# Designing an antibody Fv against an oxidoreductase FAD/NAD(P)-binding domain-containing protein

Target, an oxidoreductase FAD/NAD(P)-binding domain-containing protein from Pentapetalae: MKKHIGMIAGGTGITPMLQIIEAILKNPDDSTQVSLIYANVSPDDILLKQKLDVLAASHPNLKIFYTVDNPSKNWMGGTGYISKDMVVKGLPGPSDDSLILVCGPPGMMKHISGDKAKDRSQGELTGLLKELGFTEEMVYKF

Starting Fv, numbered sequentially along each chain (H: for heavy, L: for light): VH: EVQLVESGGGLVQPGGSLRLSCAASEFINHKNNFSWVRQAPGKGLEWVSVIFLLDIIYYADSVKGRFTISRDNSKNTLYLQMNSLRAEDTGVYYCARANDMILVYWGQGTLVTVSS VL: DIQMTQSPSSLSASVGDRVTITCQASQDTDGPVNWYQQKPGKAPKLLIFDNDNLYTGVPSRFSASGSGTDFTFTISSLQPEDIATYYCHQDEFDPQTFGQGTRLEIK

Predicted complex (target, then binder):
């Protein structure tokens, strides 16, 4: 059983994350902690932001951090490409009790975790998560 | 190469129960995705259930509430508990291991016959 | 639910012929569509995934393409061992659905 699920999503990569978030939150016996970093180009590009904010506000076991490349004037979230600092602060560290889920554009996948193999198997863990000490057992790529 | 072997099929009366097993040749863990797919005699393939990442489970509407998918990673075995069986549940039941939802490795199937 | 409708339901062709099977989704799936081969008395076998990618070890005479609602599977030069039923499969929307199958026979 995983105690903490970390999620890194970009753009439309939020879709599988929301399915999992809702499955966890729907079950009152499930105390799994969920931390999400969701990257987009601008605040206006953040898909499902209103729904995600409502879920986070009503469920203390869900925390969400938004980062955008092009912030608006009043933007209060992160700015720029997902960094090691954002991951260290926003997601669980390497542990047998945690799992990191990654889904986003090809550039983000390459930077964060490496791509899946051509046959859709998980492929080699590379990138930022490998550098932070995560193992292949600790990472799942959508 | 992953090998999958189904067992537990047989003849059962309507309303009865069966438990299907699927033994995997390779280690099963929480990241592996597995489906049950069935095929009625002379008919096409019908997806039945999936267990994937974090033991998140979906069922076809036709079996929801009657069938339960599960796995025992220590035994490298996937299960399908089938309750309240109906004649339309008759068919060959395959287990399949997926990369994502792509059904890459298939077992040879086990026959379930639901008949008076 | 998304219905996947295959055409034709059955097909008879000669060795060396080009064989085409189509699969139409009841609504825009935008992929991915996968293709499976099931030989008589055997389990299905993956041939093509994500619309047009050949799975490892699948002969190059098999190909597929498509987008939106219309998907096509082709055998460029039919071989005797290609006698089988072929299924398309959409895995994007819950529930996953298969086409009804196309039975291919050699004349």
């Amino acid at each position: 059983m995983k105690k903490h699920i970390g999620m890194i999503a970009g753009g439309t990569g939020i879709t599988p994350m929301l399915q999992i978030i809702e499955a966890i939150l729907k079950n009152p016996d499930d105390s799994t902690q969920v931390s999400l970093i969701y990257a987009n180009v601008s605040p206006d590009d953040i898909l499902l932001k209103q729904k995600l904010d409502v879920l986070a506000a009503s469920h203390p076991n869900l925390k969400i951090f938004y980062t955008v490349d092009n912030p608006s004037k009043n933007w209060m979230g992160g700015t720029g490409y997902i960094s090691k600092d954002m991951v260290v602060k926003g997601l669980p560290g390497p542990s047998d009790d945690s799992l990191i889920l990654v889904c986003g554009p090809p550039g983000m996948m390459k930077h964060i975790s490496g791509d899946k193999a051509k046959d859709r198997s998980q492929g080699e863990l590379t990138g930022l998560l490998k550098e932070l000490g995560f193992t292949e057992e600790m990472v799942y790529k959508f | 190469e992953v090998q999958l072997v189904e067992s537990g099929g047989g003849l059962v009366q309507p309303g009865g129960s069966l438990r299907l097993s699927c033994a995997a040749s390779e280690f099963i863990n929480h990241k592996n995705n597995f489906s049950w797919v069935r095929q009625a005699p002379g008919k096409g393939l019908e997806w039945v259930s999936v267990i994937f990442l974090l033991d998140i489970i979906y069922y076809a509407d036709s079996v929801k509430g009657r069938f339960t998918i599960s796995r025992d990673n220590s035994k490298n075995t996937l299960y399908l508990q089938m309750n309240s069986l109906r004649a339309e549940d008759t068919g060959v039941y395959y287990c399949a291991r997926a990369n994502d939802m792509i059904l890459v490795y298939w077992g040879q199937g086990t026959l379930v016959t639901v008949s008076s | 639910d998304i219905q996947m409708t295959q055409s034709p339901s059955s097909l008879s062709a000669s060795v060396g012929d080009r064989v085409t099977i189509t699969c139409q989704a009841s609504q825009d799936t935008d992929g991915p569509v996968n293709w499976y081969q099931q030989k008589p008395g055997k389990a299905p076998k993956l041939l093509i995934f994500d619309n047009d990618n050949l799975y490892t070890g699948v002969p190059s005479r098999f190909s597929a393409s498509g987008s939106g609602t219309d998907f096509t599977f082709t055998i460029s030069s039919l071989q005797p061992e290609d006698i089988a039923t072929y299924y398309c499969h959409q895995d994007e929307f819950d529930p996953q659905t298969f086409g009804q199958g196309t039975r291919l026979e050699i004349k």

Every structure here is predicted, and every verdict on binding is computed from the modelled interface rather than measured.

## The heavy-chain loops and light-chain framework

Round 1. What does H:D100G/L:F49I do to the starting design?

Prediction: It is about as good a predicted binder as before, and the starting design remains the current lead.

In CDR-H3, H:Asp100 forms salt bridges with target Lys116 and Arg120, whereas glycine only grazes Arg120. Framework residue L:Phe49 lies against target Lys118 and Asp119, and isoleucine keeps just Asp119. New contacts may compensate, as L:Asp91 pairs with target Arg120 and L:Asn53 meets Lys118.

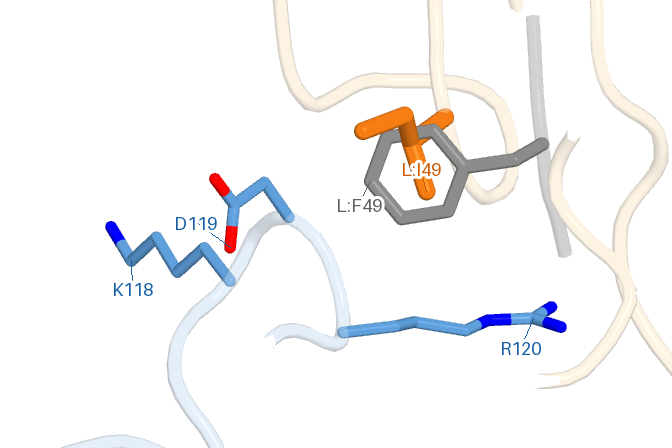
L:F49I beside target Lys118, Asp119 and Arg120, with the old side chain gray, the new one orange and target residues blue. Throughout, dashed lines are the polar contacts of just the one model drawn; the description keeps to bonds found in a majority of the models.

Round 2. How do two tryptophans, H:I56W/L:F49W, fare?

Prediction: The result is a far poorer predicted binder, so neither is kept.

In the current lead, H:Ile56 of CDR-H2 rests on target Ile20 in a helix, while L:Phe49 meets the target's Lys118–Asp119 loop. With both replaced, the antibody cannot be placed reliably. One or both indole rings may be too bulky.

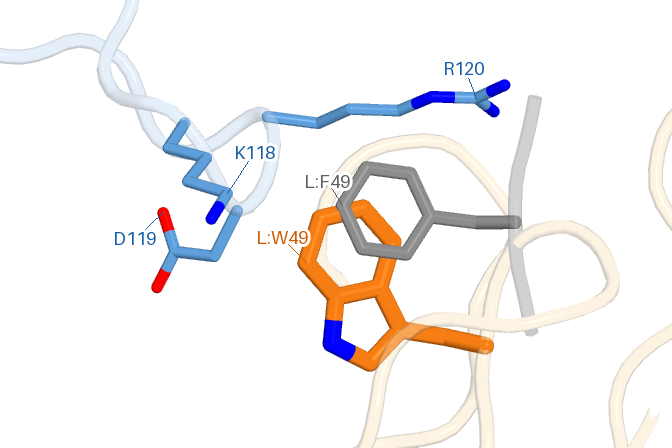
L:F49W with target Lys118, Asp119 and Arg120.

Round 3. What follows from H:F52I/H:D100L/L:F93M?

Prediction: This is a better predicted binder, and it becomes the current lead.

H:Leu100 gives up the aspartate's salt bridges and settles against target Lys116, Tyr140 and Phe142. In CDR-L3, L:Phe93 has no consistent contact, but the flexible methionine reaches target Pro16, Gln19, Ile20 and Phe142. In CDR-H2, H:Ile52 brushes target Ile20, where phenylalanine has no regular partner.

Elsewhere, H:His30 gains a hydrogen bond to the backbone of target Glu137, H:Ile56 adds Ala23, and L:Phe49 loses Lys118 and Asp119. Broader nonpolar packing plausibly explains the gain, though no single substitution can be credited.

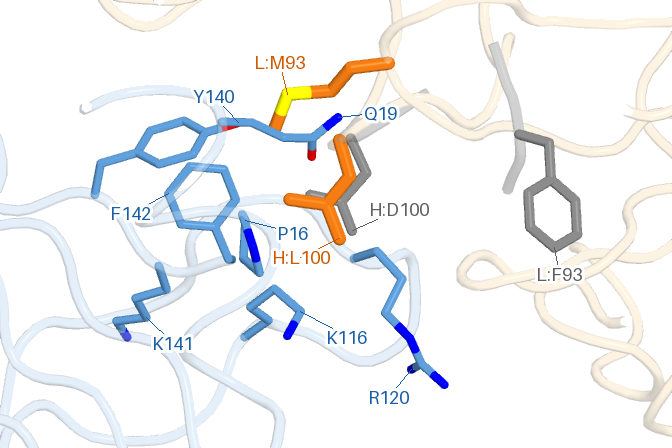
H:D100L/L:F93M among target Pro16, Gln19, Lys116, Arg120, Tyr140 and Phe142.

## CDR-L1, CDR-L3 and heavy-chain contacts

Round 4. What is the effect of L:E92S alone?

Prediction: It yields a much poorer predicted binder and is dropped.

L:Glu92 in CDR-L3 has no lasting contact with the target, yet the serine variant has no dependable binding position. The contacts do not explain this result.

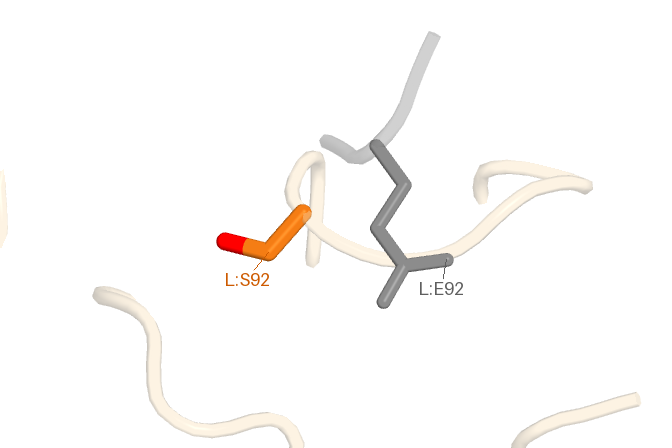
L:E92S, with no target residue near enough to draw.

Round 5. Where does H:N33F/L:D30G leave the design?

Prediction: Compared with the current lead, it is a far poorer predicted binder, and the pair is set aside.

H:Asn33 in CDR-H1 hydrogen-bonds to target Tyr140, while L:Asp30 in CDR-L1 has no regular partner. After the substitutions, the modelled complex is uncertain. Phenylalanine needs more room and its side chain cannot make that hydrogen bond, which makes it a plausible cause.

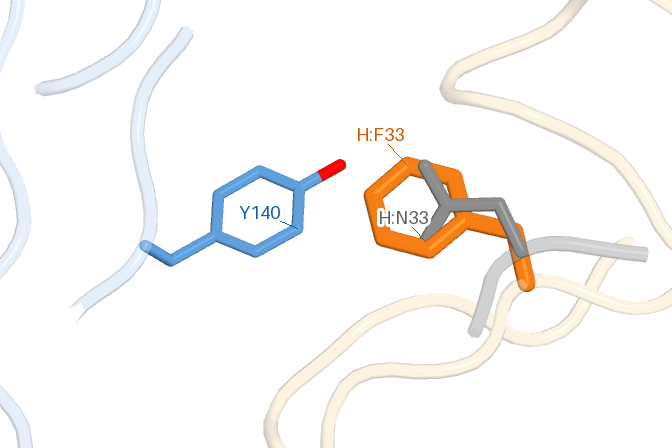
H:N33F next to target Tyr140.

Round 6. And if the pairing is L:D30G/L:P95T?

Prediction: A better predicted binder emerges and takes over as the current lead.

Neither position holds a steady target contact before or after, so the contacts offer no explanation. Adding glycine to CDR-L1 and removing proline from CDR-L3 may let the loops settle differently. Because L:D30G is tolerated here, suspicion for round 5 falls mainly on H:N33F.

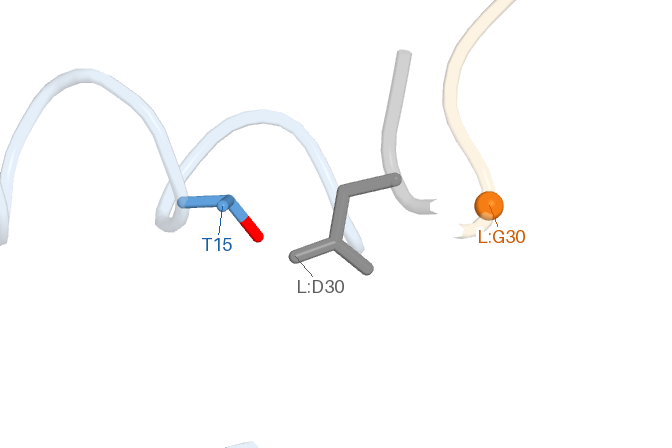
L:D30G with target Thr15.

Round 7. How does H:Y58R/L:F49T/L:D94Y compare?

Prediction: The trio makes a much poorer predicted binder, and the current lead stands.

In CDR-L3, L:Asp94 only skims target Gln19, while tyrosine packs against it and hydrogen-bonds to the Pro16 backbone. In CDR-H2, H:Tyr58 lightly touches target Gln19 and Ala23, and arginine keeps only the first. L:Phe49, which now rests on target Arg120, becomes a threonine with no stable contact.

Elsewhere, H:His30 loses its hydrogen bond to target Glu137, H:Lys31 leaves Gln122, L:Met93 exchanges Phe142 for Thr15, and L:Tyr55 gains Asp119. The scattered losses seem to outweigh the gains, so a new hydrogen bond is best judged with the whole interface in view.

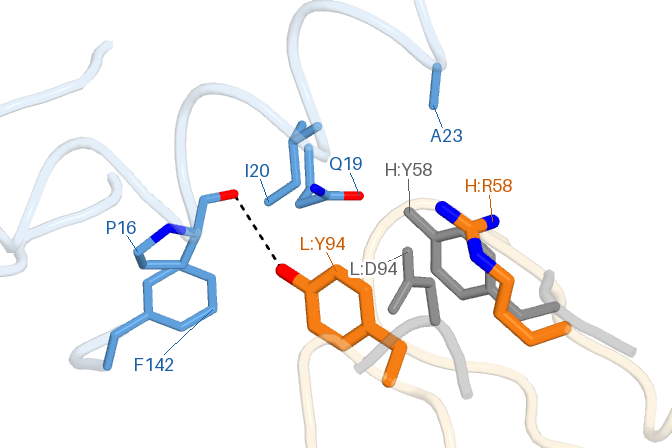
H:Y58R/L:D94Y with target Pro16, Gln19, Ile20, Ala23 and Phe142.

Round 8. What comes of L:Q96H?

Prediction: The variant is neither a better nor a poorer predicted binder, and it is not carried forward.

Neither glutamine nor histidine at this CDR-L3 position engages the target consistently. H:Leu100 picks up target Arg120, L:Met93 regains Ile20 and H:Lys31 loses Gln122, with no evident net effect.

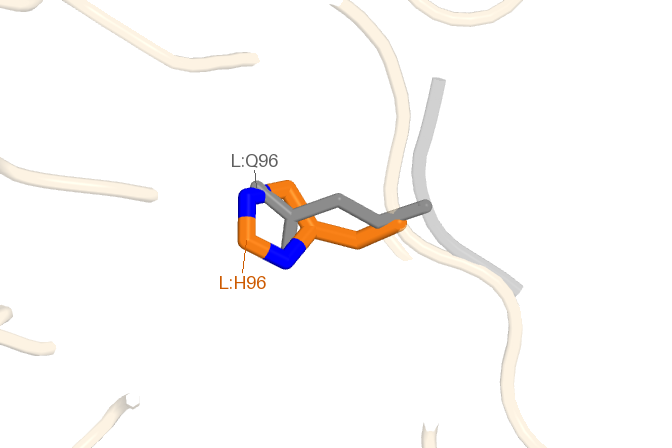
L:Q96H, with no target residue within drawing distance.

## Around the target's strands and Arg120 loop

Round 9. What happens when leucine gives way to its isomer in H:L53I?

Prediction: The design is a better predicted binder and becomes the current lead.

In CDR-H2, H:Leu53 touches target Leu101, Tyr140 and Phe142, whereas isoleucine sits against the strand residues Leu99 and Tyr140. Meanwhile H:His30 loses target Lys2 and Leu99, and H:Leu100 loses Tyr140. Isoleucine branches closer to the backbone, and that shape may fit this hydrophobic patch better even though other contacts disappear.

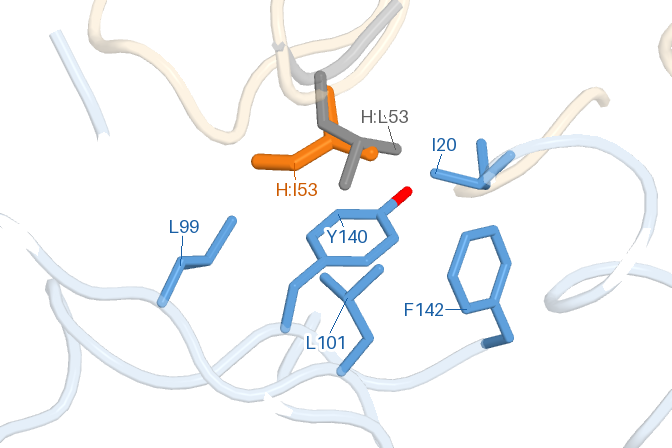
H:L53I among target Leu99, Leu101, Tyr140 and Phe142.

Round 10. What about H:I53V/L:D50N?

Prediction: Together they give a far poorer predicted binder, and neither is adopted.

The shorter H:Val53 keeps target Tyr140 but loses Leu99. In CDR-L2, L:Asp50 forms a salt bridge with target Arg120, which neutral asparagine hardly touches. H:Leu100 recovers target Tyr140, but that does not rescue the design. The lost packing, the lost charge or both could be responsible.

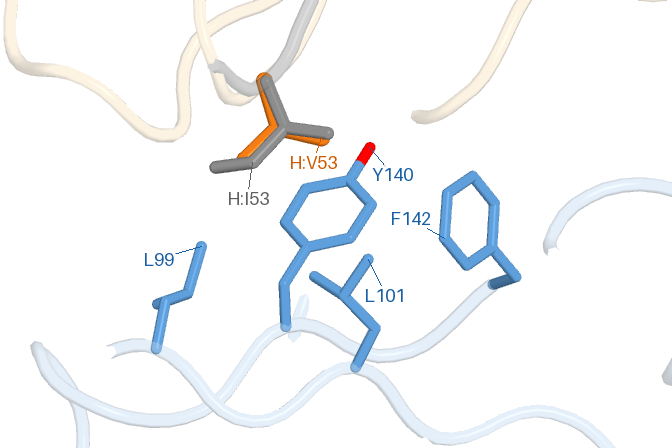
H:I53V with target Leu99, Leu101, Tyr140 and Phe142.

Round 11. How does CDR-H1 take H:K31Y?

Prediction: Tyrosine makes for a poorer predicted binder, so lysine stays.

H:Lys31 lies along target Gln122, Glu137 and Tyr140 and hydrogen-bonds to the backbones of Glu136 and Val139. Tyrosine contacts target Leu99, Glu137 and Tyr140 and bonds to the Glu137 backbone instead, while H:His30 loses both its bond and its packing there. Lysine's flexible chain and charged tip probably suit these backbone carbonyls better than a rigid ring does.

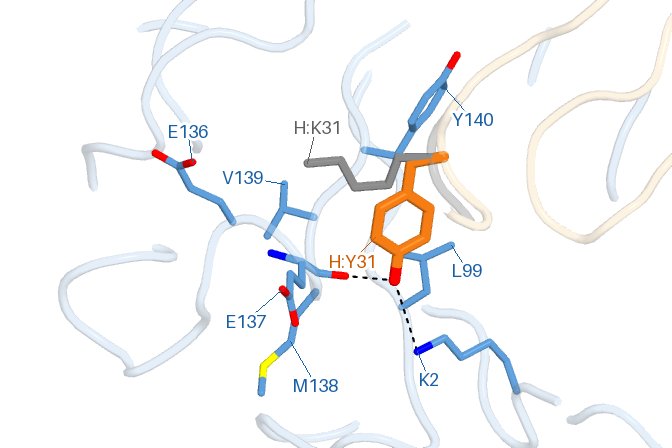
H:K31Y beside target Leu99, Glu136, Glu137, Val139 and Tyr140.

Round 12. What do two positive charges, H:Y58K/H:L100R, bring?

Prediction: They produce a much poorer predicted binder, leaving the current lead in place.

H:Leu100 packs against target Lys116 and Phe142, whereas arginine puts its charge close to target Arg120. H:Lys58 loses the tyrosine's light contacts with target Gln19 and Ala23. H:Leu54 also parts from target Lys2, H:Ile56 from Ala23 and L:Met93 from Gln19. Repulsion is a reasonable inference, since designs with aspartate, glycine or leucine at H:100 show no such drop, but the arginine is not tested alone.

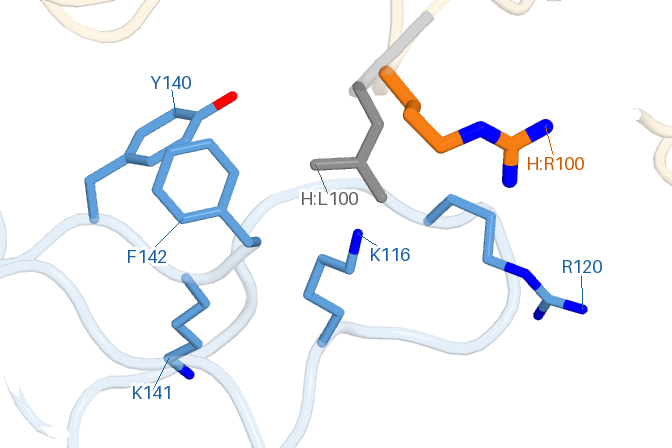
H:L100R with target Lys116, Arg120, Tyr140 and Phe142.

Round 13. How does H:I53T turn out?

Prediction: It is a poorer predicted binder, and isoleucine is retained.

Threonine branches like isoleucine but is shorter and polar. It holds target Tyr140 and loses Leu99, as valine does. Of the four residues tried here, only isoleucine packs against Leu99, which suggests that reach and shape both matter.

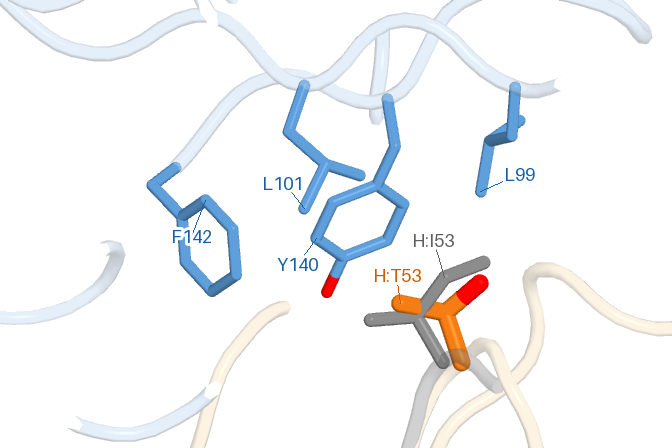
H:I53T near target Leu99, Leu101, Tyr140 and Phe142.

Round 14. What results from two tyrosines, H:I56Y/L:F49Y?

Prediction: The current lead stays, because this variant is a far poorer predicted binder.

In the current lead, H:Ile56 fits against target Ile20 and Ala23, and L:Phe49 against Asp119 and Arg120. With the tyrosines, no trustworthy arrangement of the complex emerges. As in round 2, a large ring at H:56 may crowd the helix, but both rounds also alter L:49, so the cause stays open.

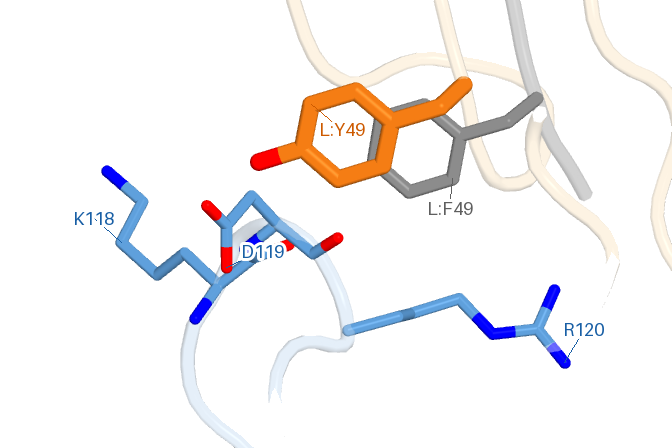
L:F49Y beside target Lys118, Asp119 and Arg120.

## The whole interface

The best design overall comes from round 9 and is a far better predicted binder than the start. It carries H:F52I/H:L53I/H:D100L/L:D30G/L:F93M/L:P95T.

Final Fv: VH: EVQLVESGGGLVQPGGSLRLSCAASEFINHKNNFSWVRQAPGKGLEWVSVIIILDIIYYADSVKGRFTISRDNSKNTLYLQMNSLRAEDTGVYYCARANLMILVYWGQGTLVTVSS VL: DIQMTQSPSSLSASVGDRVTITCQASQDTGGPVNWYQQKPGKAPKLLIFDNDNLYTGVPSRFSASGSGTDFTFTISSLQPEDIATYYCHQDEMDTQTFGQGTRLEIK

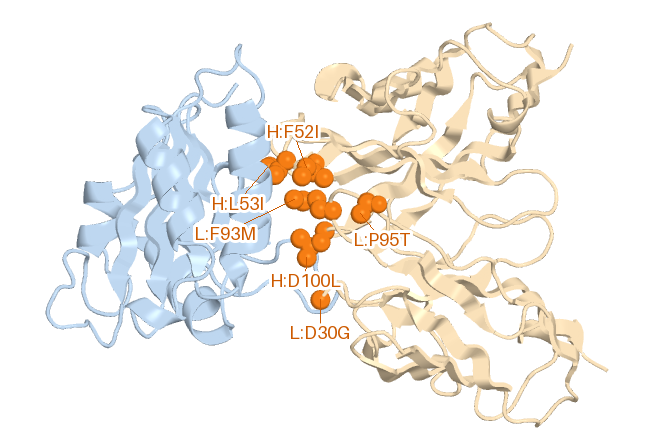
The final complex, with the target pale blue, the binder pale orange and side chains that differ from the start as orange spheres.

So what does this target want from a binder? On its nonpolar surfaces, the predictions favor medium-sized aliphatic side chains. The clearest case is H:Ile53 against target Leu99 and Tyr140. Alongside it, H:Leu54 covers target Lys2, Ile5 and Leu99, and H:Ile56 covers Ile20 and Ala23. H:Leu100, on target Lys116 and Phe142, and L:Met93, on Pro16 and Gln19, are favored as a group with H:Ile52.

Among polar contacts, the predictions favor H:Lys31 bonding to the target backbone and, on evidence from paired substitutions, H:Asn33 bonding to Tyr140 and L:Asp50 pairing with Arg120. The target's Arg120 loop also meets L:Phe49, H:Asn99 and H:Ile102, the last two untested. Away from direct contact, the models prefer keeping L:Glu92 and taking L:Gly30 with L:Thr95.

The predictions disfavor a short polar residue at H:53 and tyrosine at H:31. They also disfavor combinations that put large rings at H:33 or H:56, remove the negative charge at L:50, or bring a positive charge close to target Arg120.